# Building a binder against the exposed strand of an alpha/beta hydrolase

The difficulty with this site is that it asks for three kinds of chemistry at once. The target, an alpha/beta hydrolase from Pseudomonadota, offers a strand (Gly5 to Ile9) whose backbone can pair with a binder strand. Around it lie greasy side chains such as Leu70, Met150, Leu161 and Phe164, and charged ones such as Asp75 and Arg162. A binder has to satisfy all of them without letting one spoil another.

Every structure and every effect below was computed by a prediction model scoring the interface; nothing has been confirmed at the bench.

Target sequence: GALGGVVAIDGLPVFPRTEDMPPAQRAAMAEGVRRQMAAAAGPAFAAQQRQYMRTIGLVDMGKADDVAMLTSRSDPIAVADYAASVMARDLRPGLANIRVPVLVLAPTYGPDAALTGMSGSDKVAYYRELMTGTPNLDVKPIDNARHFAMLDQPRAVNDALRQFLNNL

Starting binder, the first reference: DDDASVRVFFDAPPIIRRDPERGRYDVEFDVAPLVPDDDIEATLEAVVAGGSAPPTVLRVPLDDPRVVLDDDDVVASLALTLRRRRR

Folding the sequences together gives this model.
């Protein structure tokens, strides 16, 4: 069947806070992060995974620790390559070509807002700004969630997906 | 349109195991929470990029969500395609 819509779960066309960097600077930053992550060994890598899941990945600390235990078994070089590829990209020039409805799910979490000075509504507005040029865009928050929102709030995410599909 | 599909892009926590003898690695994803209802079909795909080649798309089994990649390839994104089941 024909494509009727697109959803991005905490997916953005450019890595946050890098949108104003020249492409060469963004690539250099991504390479720097790759080198730093790839240099981690054994316990240091495991500690990085645990910290990432507890601060960026998930709100549920039990689930964050469970996921980090699994991902800490990964090859640090391969994980570093994966992370760098995400950080180096800028897909904003192509947004105008996406003619179907687009929904971005923006995870929001009150304690994070206190640390960043960016309320949940500020974050939604920022995500909308990064998606400038997308003809048919909606951005909706998923409360009490972080980057892996489908793991923090599986019901809310699935409800949003079902509603989006049903309203096409 | 009843036949229209929705493509959902997301990251999932990856478990990545390198196989130096094959020059490739297995990537396993935790995607269980995205299981749709009886009235919704789902297929999972990995968007893979590497070297100078254009991105490719690999079908990923939902019941065993793994891909095998060449060493110079990366998963750029995961995409779940959702469609209403026909009655």
């Amino acid at each position: 069947g024909a494509l009727g819509g697109v959803v991005a779960i905490d997916g953005l066309p450019v890595f946050p806070r890098t949108e104003d960097m020249p492409p060469a600077q963004r690539a250099a930053m991504a390479e720097g992060v790759r080198r730093q992550m790839a240099a981690a060994a054994g316990p240091a890598f495991a500690a990085q995974q645990r910290q990432y899941m507890r601060t960026i990945g998930l709100v549920d600390m039990g689930k964050a620790d469970d996921v980090a235990m699994l991902t800490s078994r990964s090859d640090p070089i391969a994980v570093a390559d994966y992370a760098a590829s995400v950080m180096a990209r800028d897909l904003r020039p192509g947004l105008a070509n996406i003619r179907v409805p687009v929904l971005v799910l923006a995870p929001t979490y009150g304690p994070d807002a206190a640390l960043t000075g960016m309320s949940g509504s500020d974050k939604v507005a920022y995500y909308r700004e990064l998606m400038t040029g997308t003809p048919n865009l909606d951005v909706k928050p998923i409360d009490n969630a972080r980057h892996f929102a489908m793991l923090d709030q599986p019901r809310a995410v699935n409800d949003a997906l079902r509603q989006f599909l049903n309203n096409l | 349109d009843d036949d229209a599909s929705v493509r959902v892009f997301f990251d999932a926590p990856p478990i990545i195991r390198r196989d130096p003898e094959r020059g490739r690695y297995d990537v396993e994803f935790d995607v269980a929470p995205l299981v749709p209802d009886d009235d919704i079909e789902a297929t999972l795909e990995a968007v893979v990029a590497g070297g100078s080649a254009p991105p490719t798309v690999l079908r990923v089994p939902l019941d065993d969500p793994r891909v095998v990649l060449d060493d110079d390839d990366v998963v750029a994104s995961l995409a779940l395609t959702l469609r209403r089941r026909r009655r």

## The pairing strand and the Met150 loop

The first mutant carried D3E, V8T, F10H and L34T. In the reference, binder Asp3 sat loosely near target Gly1 and Ala2, Val8 lay against Val7, Ile9 and Leu161, Phe10 covered Ile9, and Leu34 covered Met150. With these four installed, the binder was predicted to prove a far inferior one, so the reference stood. The model could not settle on a placement, leaving no new contacts to read. A likely reason is that three of the substitutions put more polar side chains where the target is greasy, though none was tested alone.

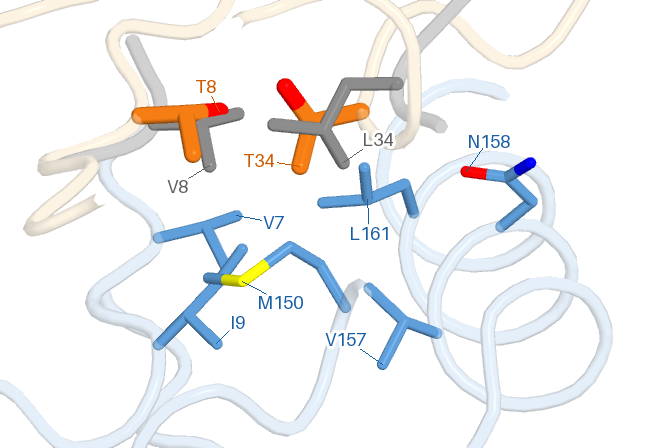
Close-up of L34T and V8T, with the old side chains in gray, the new ones in orange and target residues Val7, Ile9, Met150, Val157, Asn158 and Leu161 in blue. Only one of the repeated predictions is pictured each time, with dashes for its possible hydrogen bonds; a bond that most other predictions lack is treated as absent in the text.

The next mutant combined V6L and P14L. Binder Val6 had touched target Gly5, Phe164, Leu165 and Leu168, while Pro14 offered only a backbone hydrogen bond to Ser74. The way I see it, the pair was a predicted gain for binding, and it became the new reference. Leu6 gave up Leu168 but reached Val6 and Val7 of the target. Leu14 kept the backbone bond and added contact with Tyr82. More hydrophobic contact probably helped, but the two substitutions can't be separated here.

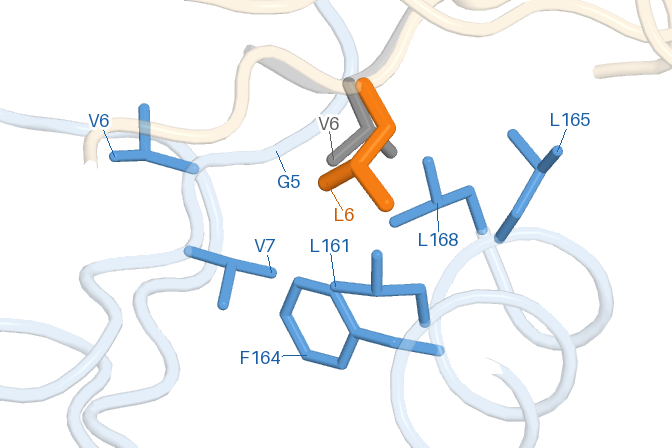
Close-up of V6L with target residues Gly5, Val6, Val7, Leu161, Phe164, Leu165 and Leu168.

## The charges at Asp75 and Arg162

This mutant held R18E, D37S, V75F and R83Y. Binder Arg18 had formed a salt bridge with target Asp75, and Asp37 another with Arg162; Val75 and Arg83 were only near Tyr82 and Gly1. The model said the set weakened the interface, and the reference was kept. Glu18 now faced Asp75 with like charge, and Ser37 held Arg162 by a hydrogen bond alone. Phe75 did gain contact with Tyr82, while Tyr83 gained nothing firm. Losing two charge pairs probably outweighed the new aromatic contact.

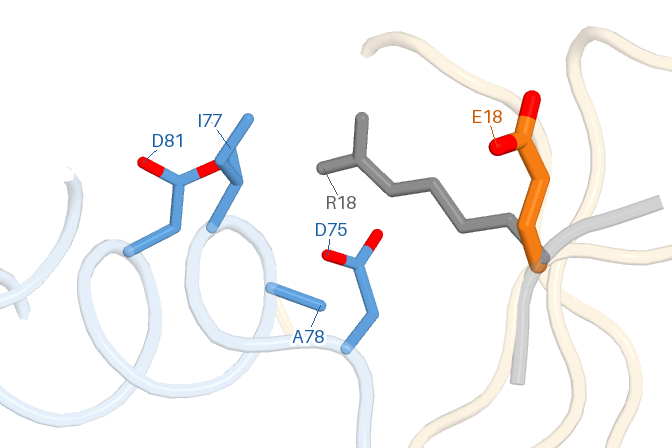
Close-up of R18E with target residues Asp75, Ile77, Ala78 and Asp81.

## The strand core and Tyr82

Next came L6V, L14P, D30E and L78I, the first two undoing earlier substitutions. Leu6 and Leu14 had the contacts just described, Asp30 hovered near target Val67, Leu70 and Leu151, and Leu78 touched nothing steadily. With all four installed, the binder was predicted to prove inferior, and the reference was unchanged. Val6 regained Leu168 but lost Val6 and Val7 of the target, and Pro14 lost Tyr82. Glu30 stayed a loose neighbor and Ile78 remained idle. The smaller hydrophobic contact at positions 6 and 14 is the likeliest cause, shared between them.

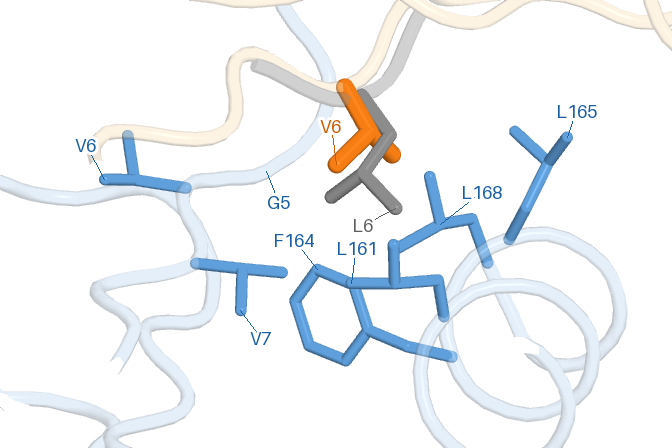
Close-up of L6V with target residues Gly5, Val6, Val7, Leu161, Phe164, Leu165 and Leu168.

S5R, L14F and V35G followed. Ser5 paired through its backbone with target Ala2, Gly4 and Gly5, and its side chain bonded to the backbone of Ala2. Leu14 touched Tyr82, and Val35 sat near Asn158. The way I see it, this was a predicted loss for binding, so nothing was carried forward. Yet Arg5 kept the pairing, bonded to the backbone of Gly1 and touched Gly1 and Leu3, while Phe14 retained both of its predecessor's contacts. Gly35 was still only a neighbor. The contacts don't explain the drop.

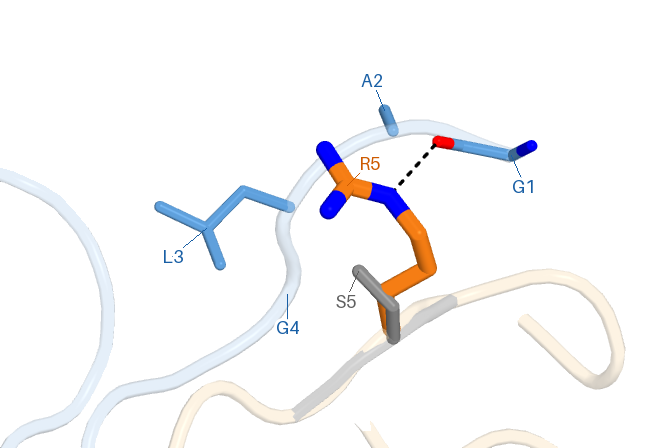
Close-up of S5R with target residues Gly1, Ala2, Leu3 and Gly4.

Another mutant had R7W, F10Y and I15Q. Arg7 paired by backbone with target Gly5 and Val7, Phe10 covered Ile9, and Ile15 lay on Leu70. The model said the trio weakened the interface badly, and the reference stayed. Again no trustworthy placement emerged. The bulk of tryptophan within the pairing strand is one suspect, but the other two substitutions can't be cleared.

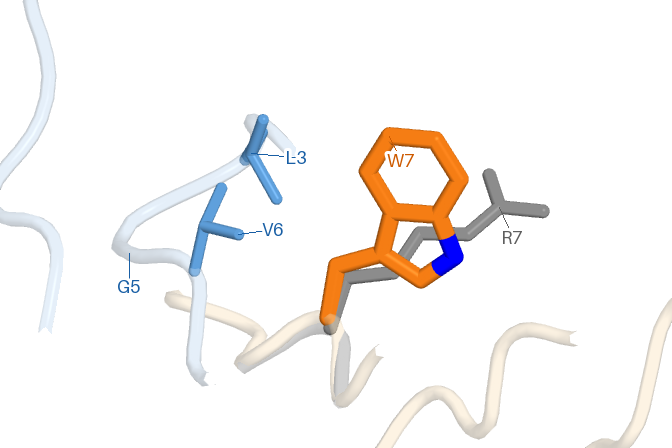
Close-up of R7W with target residues Leu3, Gly5 and Val6.

The next mutant joined S5P, L6V, P33A and V67R. Ser5 and Leu6 held their strand contacts, Pro33 made a backbone hydrogen bond to target Asn158, and Val67 touched nothing steadily. With these installed, the binder was predicted to prove far inferior, and the reference held. Pro5 touched Leu3 but paired only with Gly4, and Val6 lost Val6 and Val7 of the target. Ala33 kept its bond, and Arg67 stayed idle. Proline lacks the backbone N–H that strand pairing uses, which may account for part of the loss.

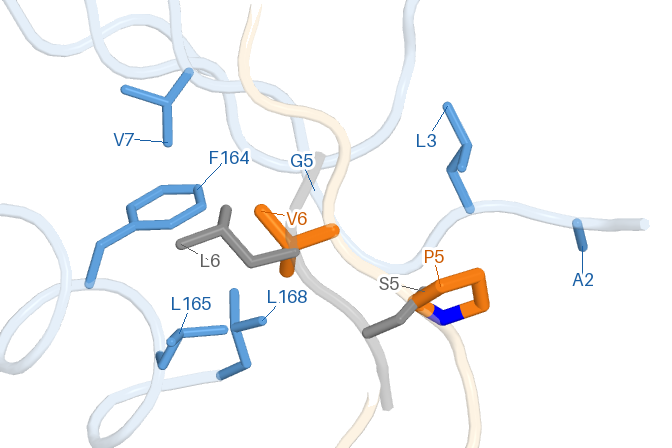
Close-up of L6V and S5P with target residues Ala2, Leu3, Gly5, Val7, Phe164, Leu165 and Leu168.

D3G, L14M and A32P were combined next. Asp3 was a loose neighbor of target Gly1 and Ala2, Leu14 had its backbone bond to Ser74 and its contact with Tyr82, and Ala32 touched Met150. The way I see it, this was a predicted gain for binding, and all three entered the reference. Met14 preserved both contacts, Gly3 stayed loosely placed, and Pro32 touched Leu151 as well as Met150. That wider hydrophobic contact may have helped, though no mutant isolated it.

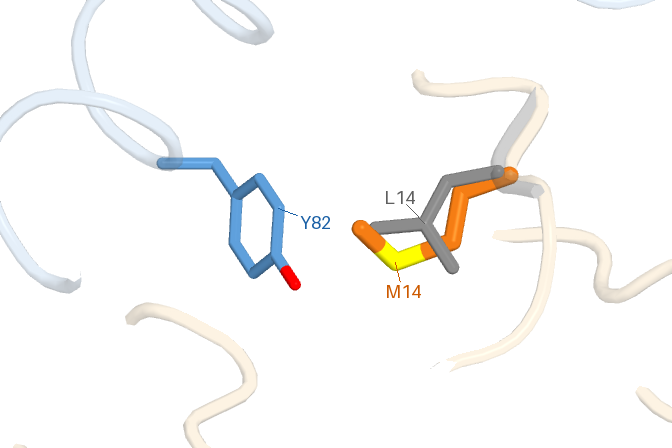
Close-up of L14M with target residue Tyr82.

## The loop facing Asn158 and Arg162

P33G, L34R and D37E came together. Pro33 made its backbone bond to target Asn158, Leu34 covered Met150 and Leu161, and Asp37 bridged to Arg162. The model said the set weakened the interface severely, so the reference was retained. Gly33 and Arg34 lost all steady contact, and neighboring Pro36 let go of Arg162. Glu37 kept the salt bridge, so that contact doesn't explain the fall. A charged arginine is a poor match for the greasy Met150 and Leu161, which probably contributed.

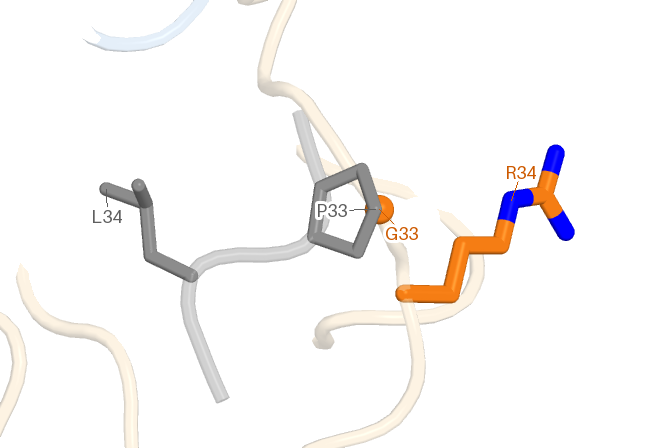
Close-up of L34R and P33G, with the old binder laid onto the new pose and no target residue close enough to be drawn.

The following mutant had R17F, P33K and P36A. Arg17 sat near target Arg73, like charge beside like. Pro33 bonded to Asn158, and Pro36 touched Leu161 and Arg162 while making a backbone bond to the latter. With these installed, the binder was predicted to prove inferior, and the reference stayed. Phe17 was merely close to Arg73, Lys33 lost the backbone bond, and Ala36 lost everything. Removing the like charge evidently did not compensate; the smaller alanine offers less surface, a plausible part of the loss.

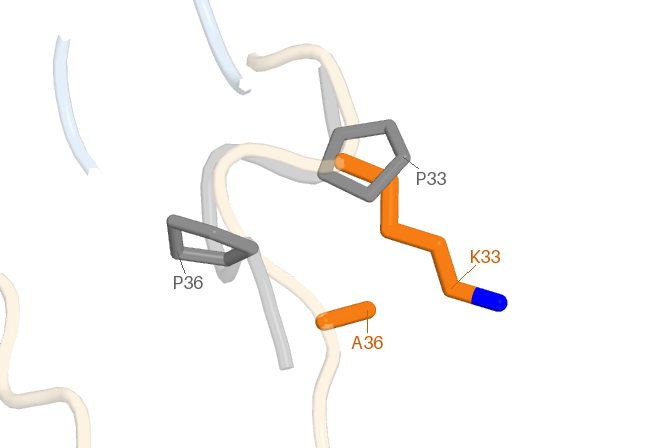
Close-up of P36A and P33K, with the old binder laid onto the new pose and no target residue close enough to be drawn.

D30L and V35F were then paired. Asp30 was loosely near target Lys63, Val67 and Leu151, and Val35 near Asn158. The way I see it, this was a predicted non-event for binding, and the reference did not change. Leu30 settled on Leu70, and Phe35 on Asn158 and Leu161, but Pro36 lost its contacts with Arg162 and Ser5 its side-chain bond to Ala2. Gains and losses may simply have cancelled.

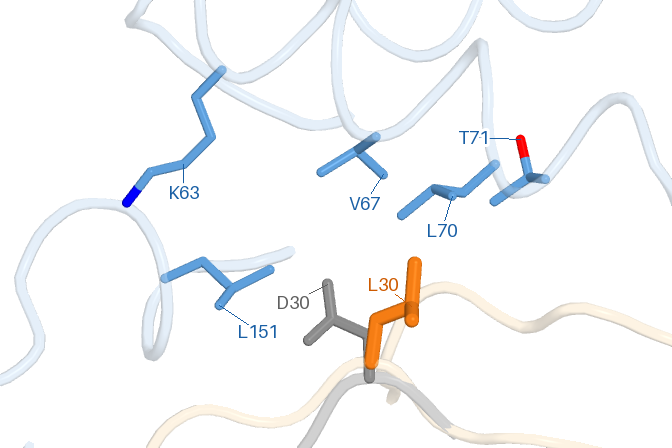
Close-up of D30L with target residues Lys63, Val67, Leu70, Thr71 and Leu151.

## The strand ends and the Leu70 to Arg73 helix

This mutant carried A4P, R7E, I15T and A76Q. Ala4 was near target Ala2, Gly4 and Leu165, Arg7 paired by backbone with Gly5 and Val7, Ile15 covered Leu70, and Ala76 made a backbone bond to Arg89. The model said the set strengthened the interface, and it became the reference. Pro4 now touched Leu168, and Glu7 kept the pairing while touching Leu3. Thr15 bonded through its side chain to the backbone of Leu70 and touched Leu70 and Arg73. Gln76 lost its bond, and Arg18 lost its salt bridge to Asp75, though Tyr25 gained a hydrogen bond there. Threonine's hydroxyl offers a polar contact that isoleucine cannot, a likely but unisolated benefit.

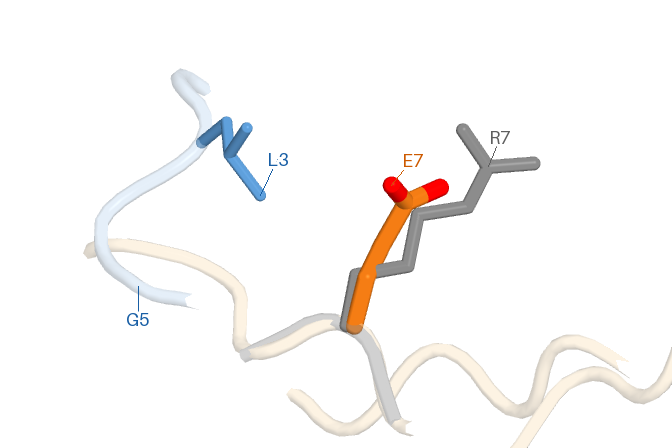
Close-up of R7E with target residues Leu3 and Gly5.

L6V returned with I16V. Leu6 held target Gly5, Val6, Val7, Phe164 and Leu165; Ile16 made backbone bonds to Ser74 and Asp75 and touched Ala78. With both installed, the binder was predicted to prove equivalent, so the reference was kept. Val6 exchanged the three strand residues for Leu168, and Val16 preserved every contact of Ile16. Both replacements stayed hydrophobic, which probably explains the tolerance.

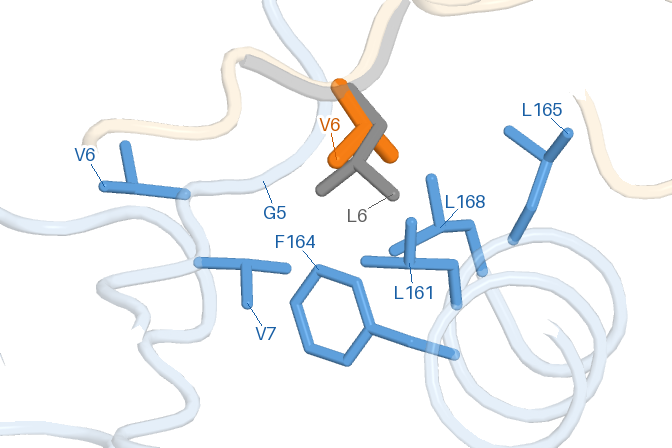
Close-up of L6V with target residues Gly5, Val6, Val7, Leu161, Phe164, Leu165 and Leu168.

Then came D2K, S5Y, V8Y and P36W. Asp2 was near target Gly1, Ser5 paired with Ala2, Gly4 and Gly5, Val8 touched Val7, Ile9 and Leu161, and Pro36 held Asn158, Leu161 and Arg162. The way I see it, this was a predicted heavy loss for binding, and the reference remained. The whole binder shifted. Tyr5 lost its pairing, Tyr8 ended against Leu12, Trp36 kept only Leu161, and Lys2 touched nothing steadily. Three bulky aromatics probably could not fit the old arrangement.

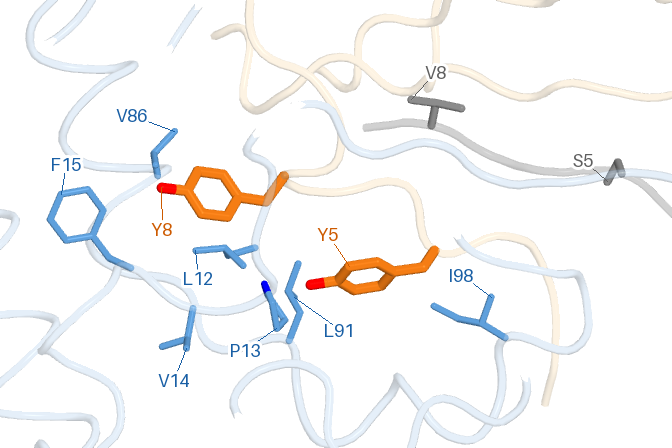
Close-up of V8Y and S5Y, with the old binder laid onto the new pose and target residues Leu12, Pro13, Val14, Phe15, Val86, Leu91 and Ile98.

S5T and L6V were tested together, starting from the same Ser5 pairing and Leu6 contacts. The model said they left the interface with the target intact, and the reference was not replaced. Thr5 kept the full pairing and added contact with target Gly1. Val6 again lost Val6 and Val7 of the target but gained Leu168. Both changes are small and conservative, in keeping with the result.

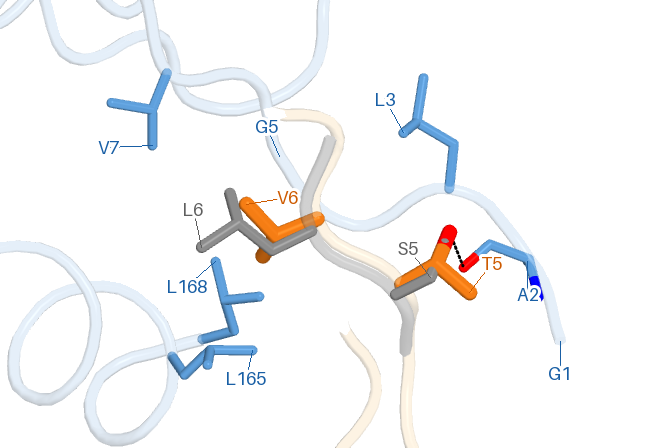
Close-up of L6V and S5T with target residues Gly1, Ala2, Leu3, Gly5, Val7, Leu165 and Leu168.

## The Leu151 side and the second strand

A12L and D30A made up the next mutant. Ala12 was near target Phe148 and Met150, and Asp30 touched Leu151. With them installed, the binder was predicted to prove inferior, and the reference held. Leu12 gained Met150, but Ala30 lost Leu151, Pro33 its bond to Asn158, and Pro36 its contact with Leu161. Those losses fit the result, though which substitution caused them is unclear.

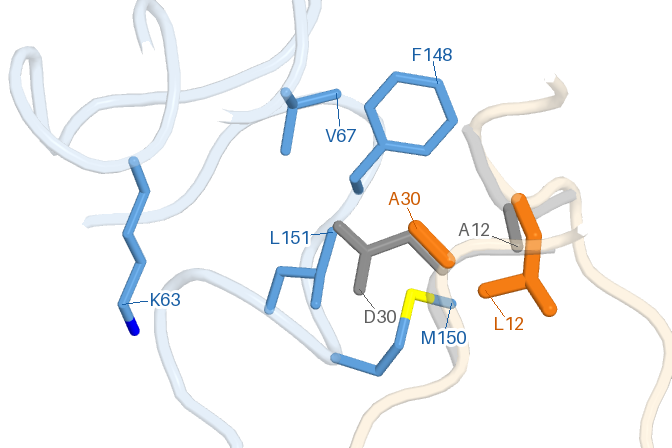
Close-up of D30A and A12L with target residues Lys63, Val67, Phe148, Met150 and Leu151.

S5P, E7R, M14V and T15I followed. Ser5 paired with target Ala2, Gly4 and Gly5, Glu7 paired with Gly5 and Val7 and touched Leu3, Met14 touched Tyr82, and Thr15 bonded to the backbone of Leu70. The way I see it, this was a predicted loss for binding, and the reference stayed. Pro5 again paired only with Gly4, and Ile15 lost the hydrogen bond and Arg73. Arg7 and Val14 matched their predecessors' contacts. The missing hydrogen bonds are the likeliest reason.

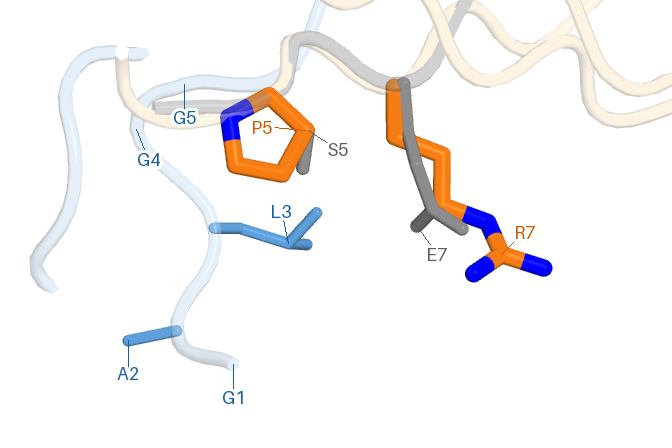
Close-up of S5P and E7R with target residues Gly1, Ala2, Leu3, Gly4 and Gly5.

The last mutant had D11S, T15N and D30L. Asp11 hydrogen-bonded to target Tyr82 and His147, Thr15 held Leu70 and Arg73, and Asp30 touched Leu151. The model said these left the interface about as strong, so the reference was not replaced. Ser11 kept only His147, Asn15 kept Leu70 without the hydrogen bond, and Leu30 moved to Val67. Met14 recovered its backbone bond to Ser74, which may have helped offset the losses.

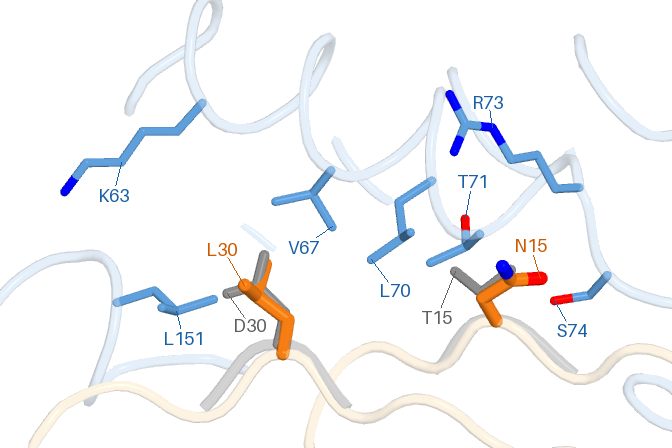
Close-up of T15N and D30L with target residues Lys63, Val67, Leu70, Thr71, Arg73, Ser74 and Leu151.

## The best design and what the site wants

The best design was therefore the A4P, R7E, I15T and A76Q mutant, which also carried V6L, D3G, A32P and methionine at position 14. It was predicted to be far better than the starting binder.

Final sequence: DDGPSLEVFFDAPMTIRRDPERGRYDVEFDVPPLVPDDDIEATLEAVVAGGSAPPTVLRVPLDDPRVVLDDDDVVQSLALTLRRRRR

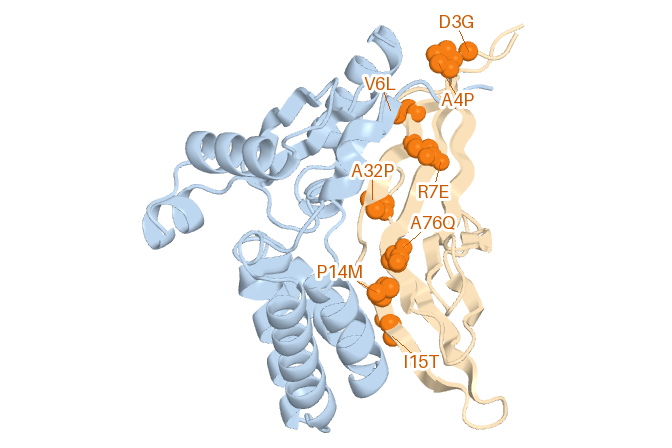
The whole final complex, with the target in pale blue, the binder in pale orange and the side chains that differ from the start shown as orange spheres.

The predictions favored a first strand that keeps its backbone pairing. At position 5, serine or threonine did that; proline cut the pairing in both of its mutants, and tyrosine lost it. Position 6 wants a hydrophobic side chain, with leucine and valine close to interchangeable in the later reference. Valine at 8 and phenylalanine at 10 are the safe choices, since every mutant that changed them fell far behind, always in company with other substitutions.

On the second strand, position 14 suits a hydrophobic side chain that reaches Tyr82, with methionine carried in the best design. Position 15 accepted threonine, and asparagine appeared tolerable, so some polarity beside Leu70 is workable.

In the loop, the predictions favored keeping Pro33, Leu34 and Pro36 against Asn158, Met150, Leu161 and Arg162, and avoiding a charge at 34. An acidic residue at 37 suits Arg162. An acidic residue at 18, near Asp75, looks unwise, although the best design no longer relied on the Arg18 salt bridge. Because most substitutions traveled in groups, these are preferences to test singly, not settled rules.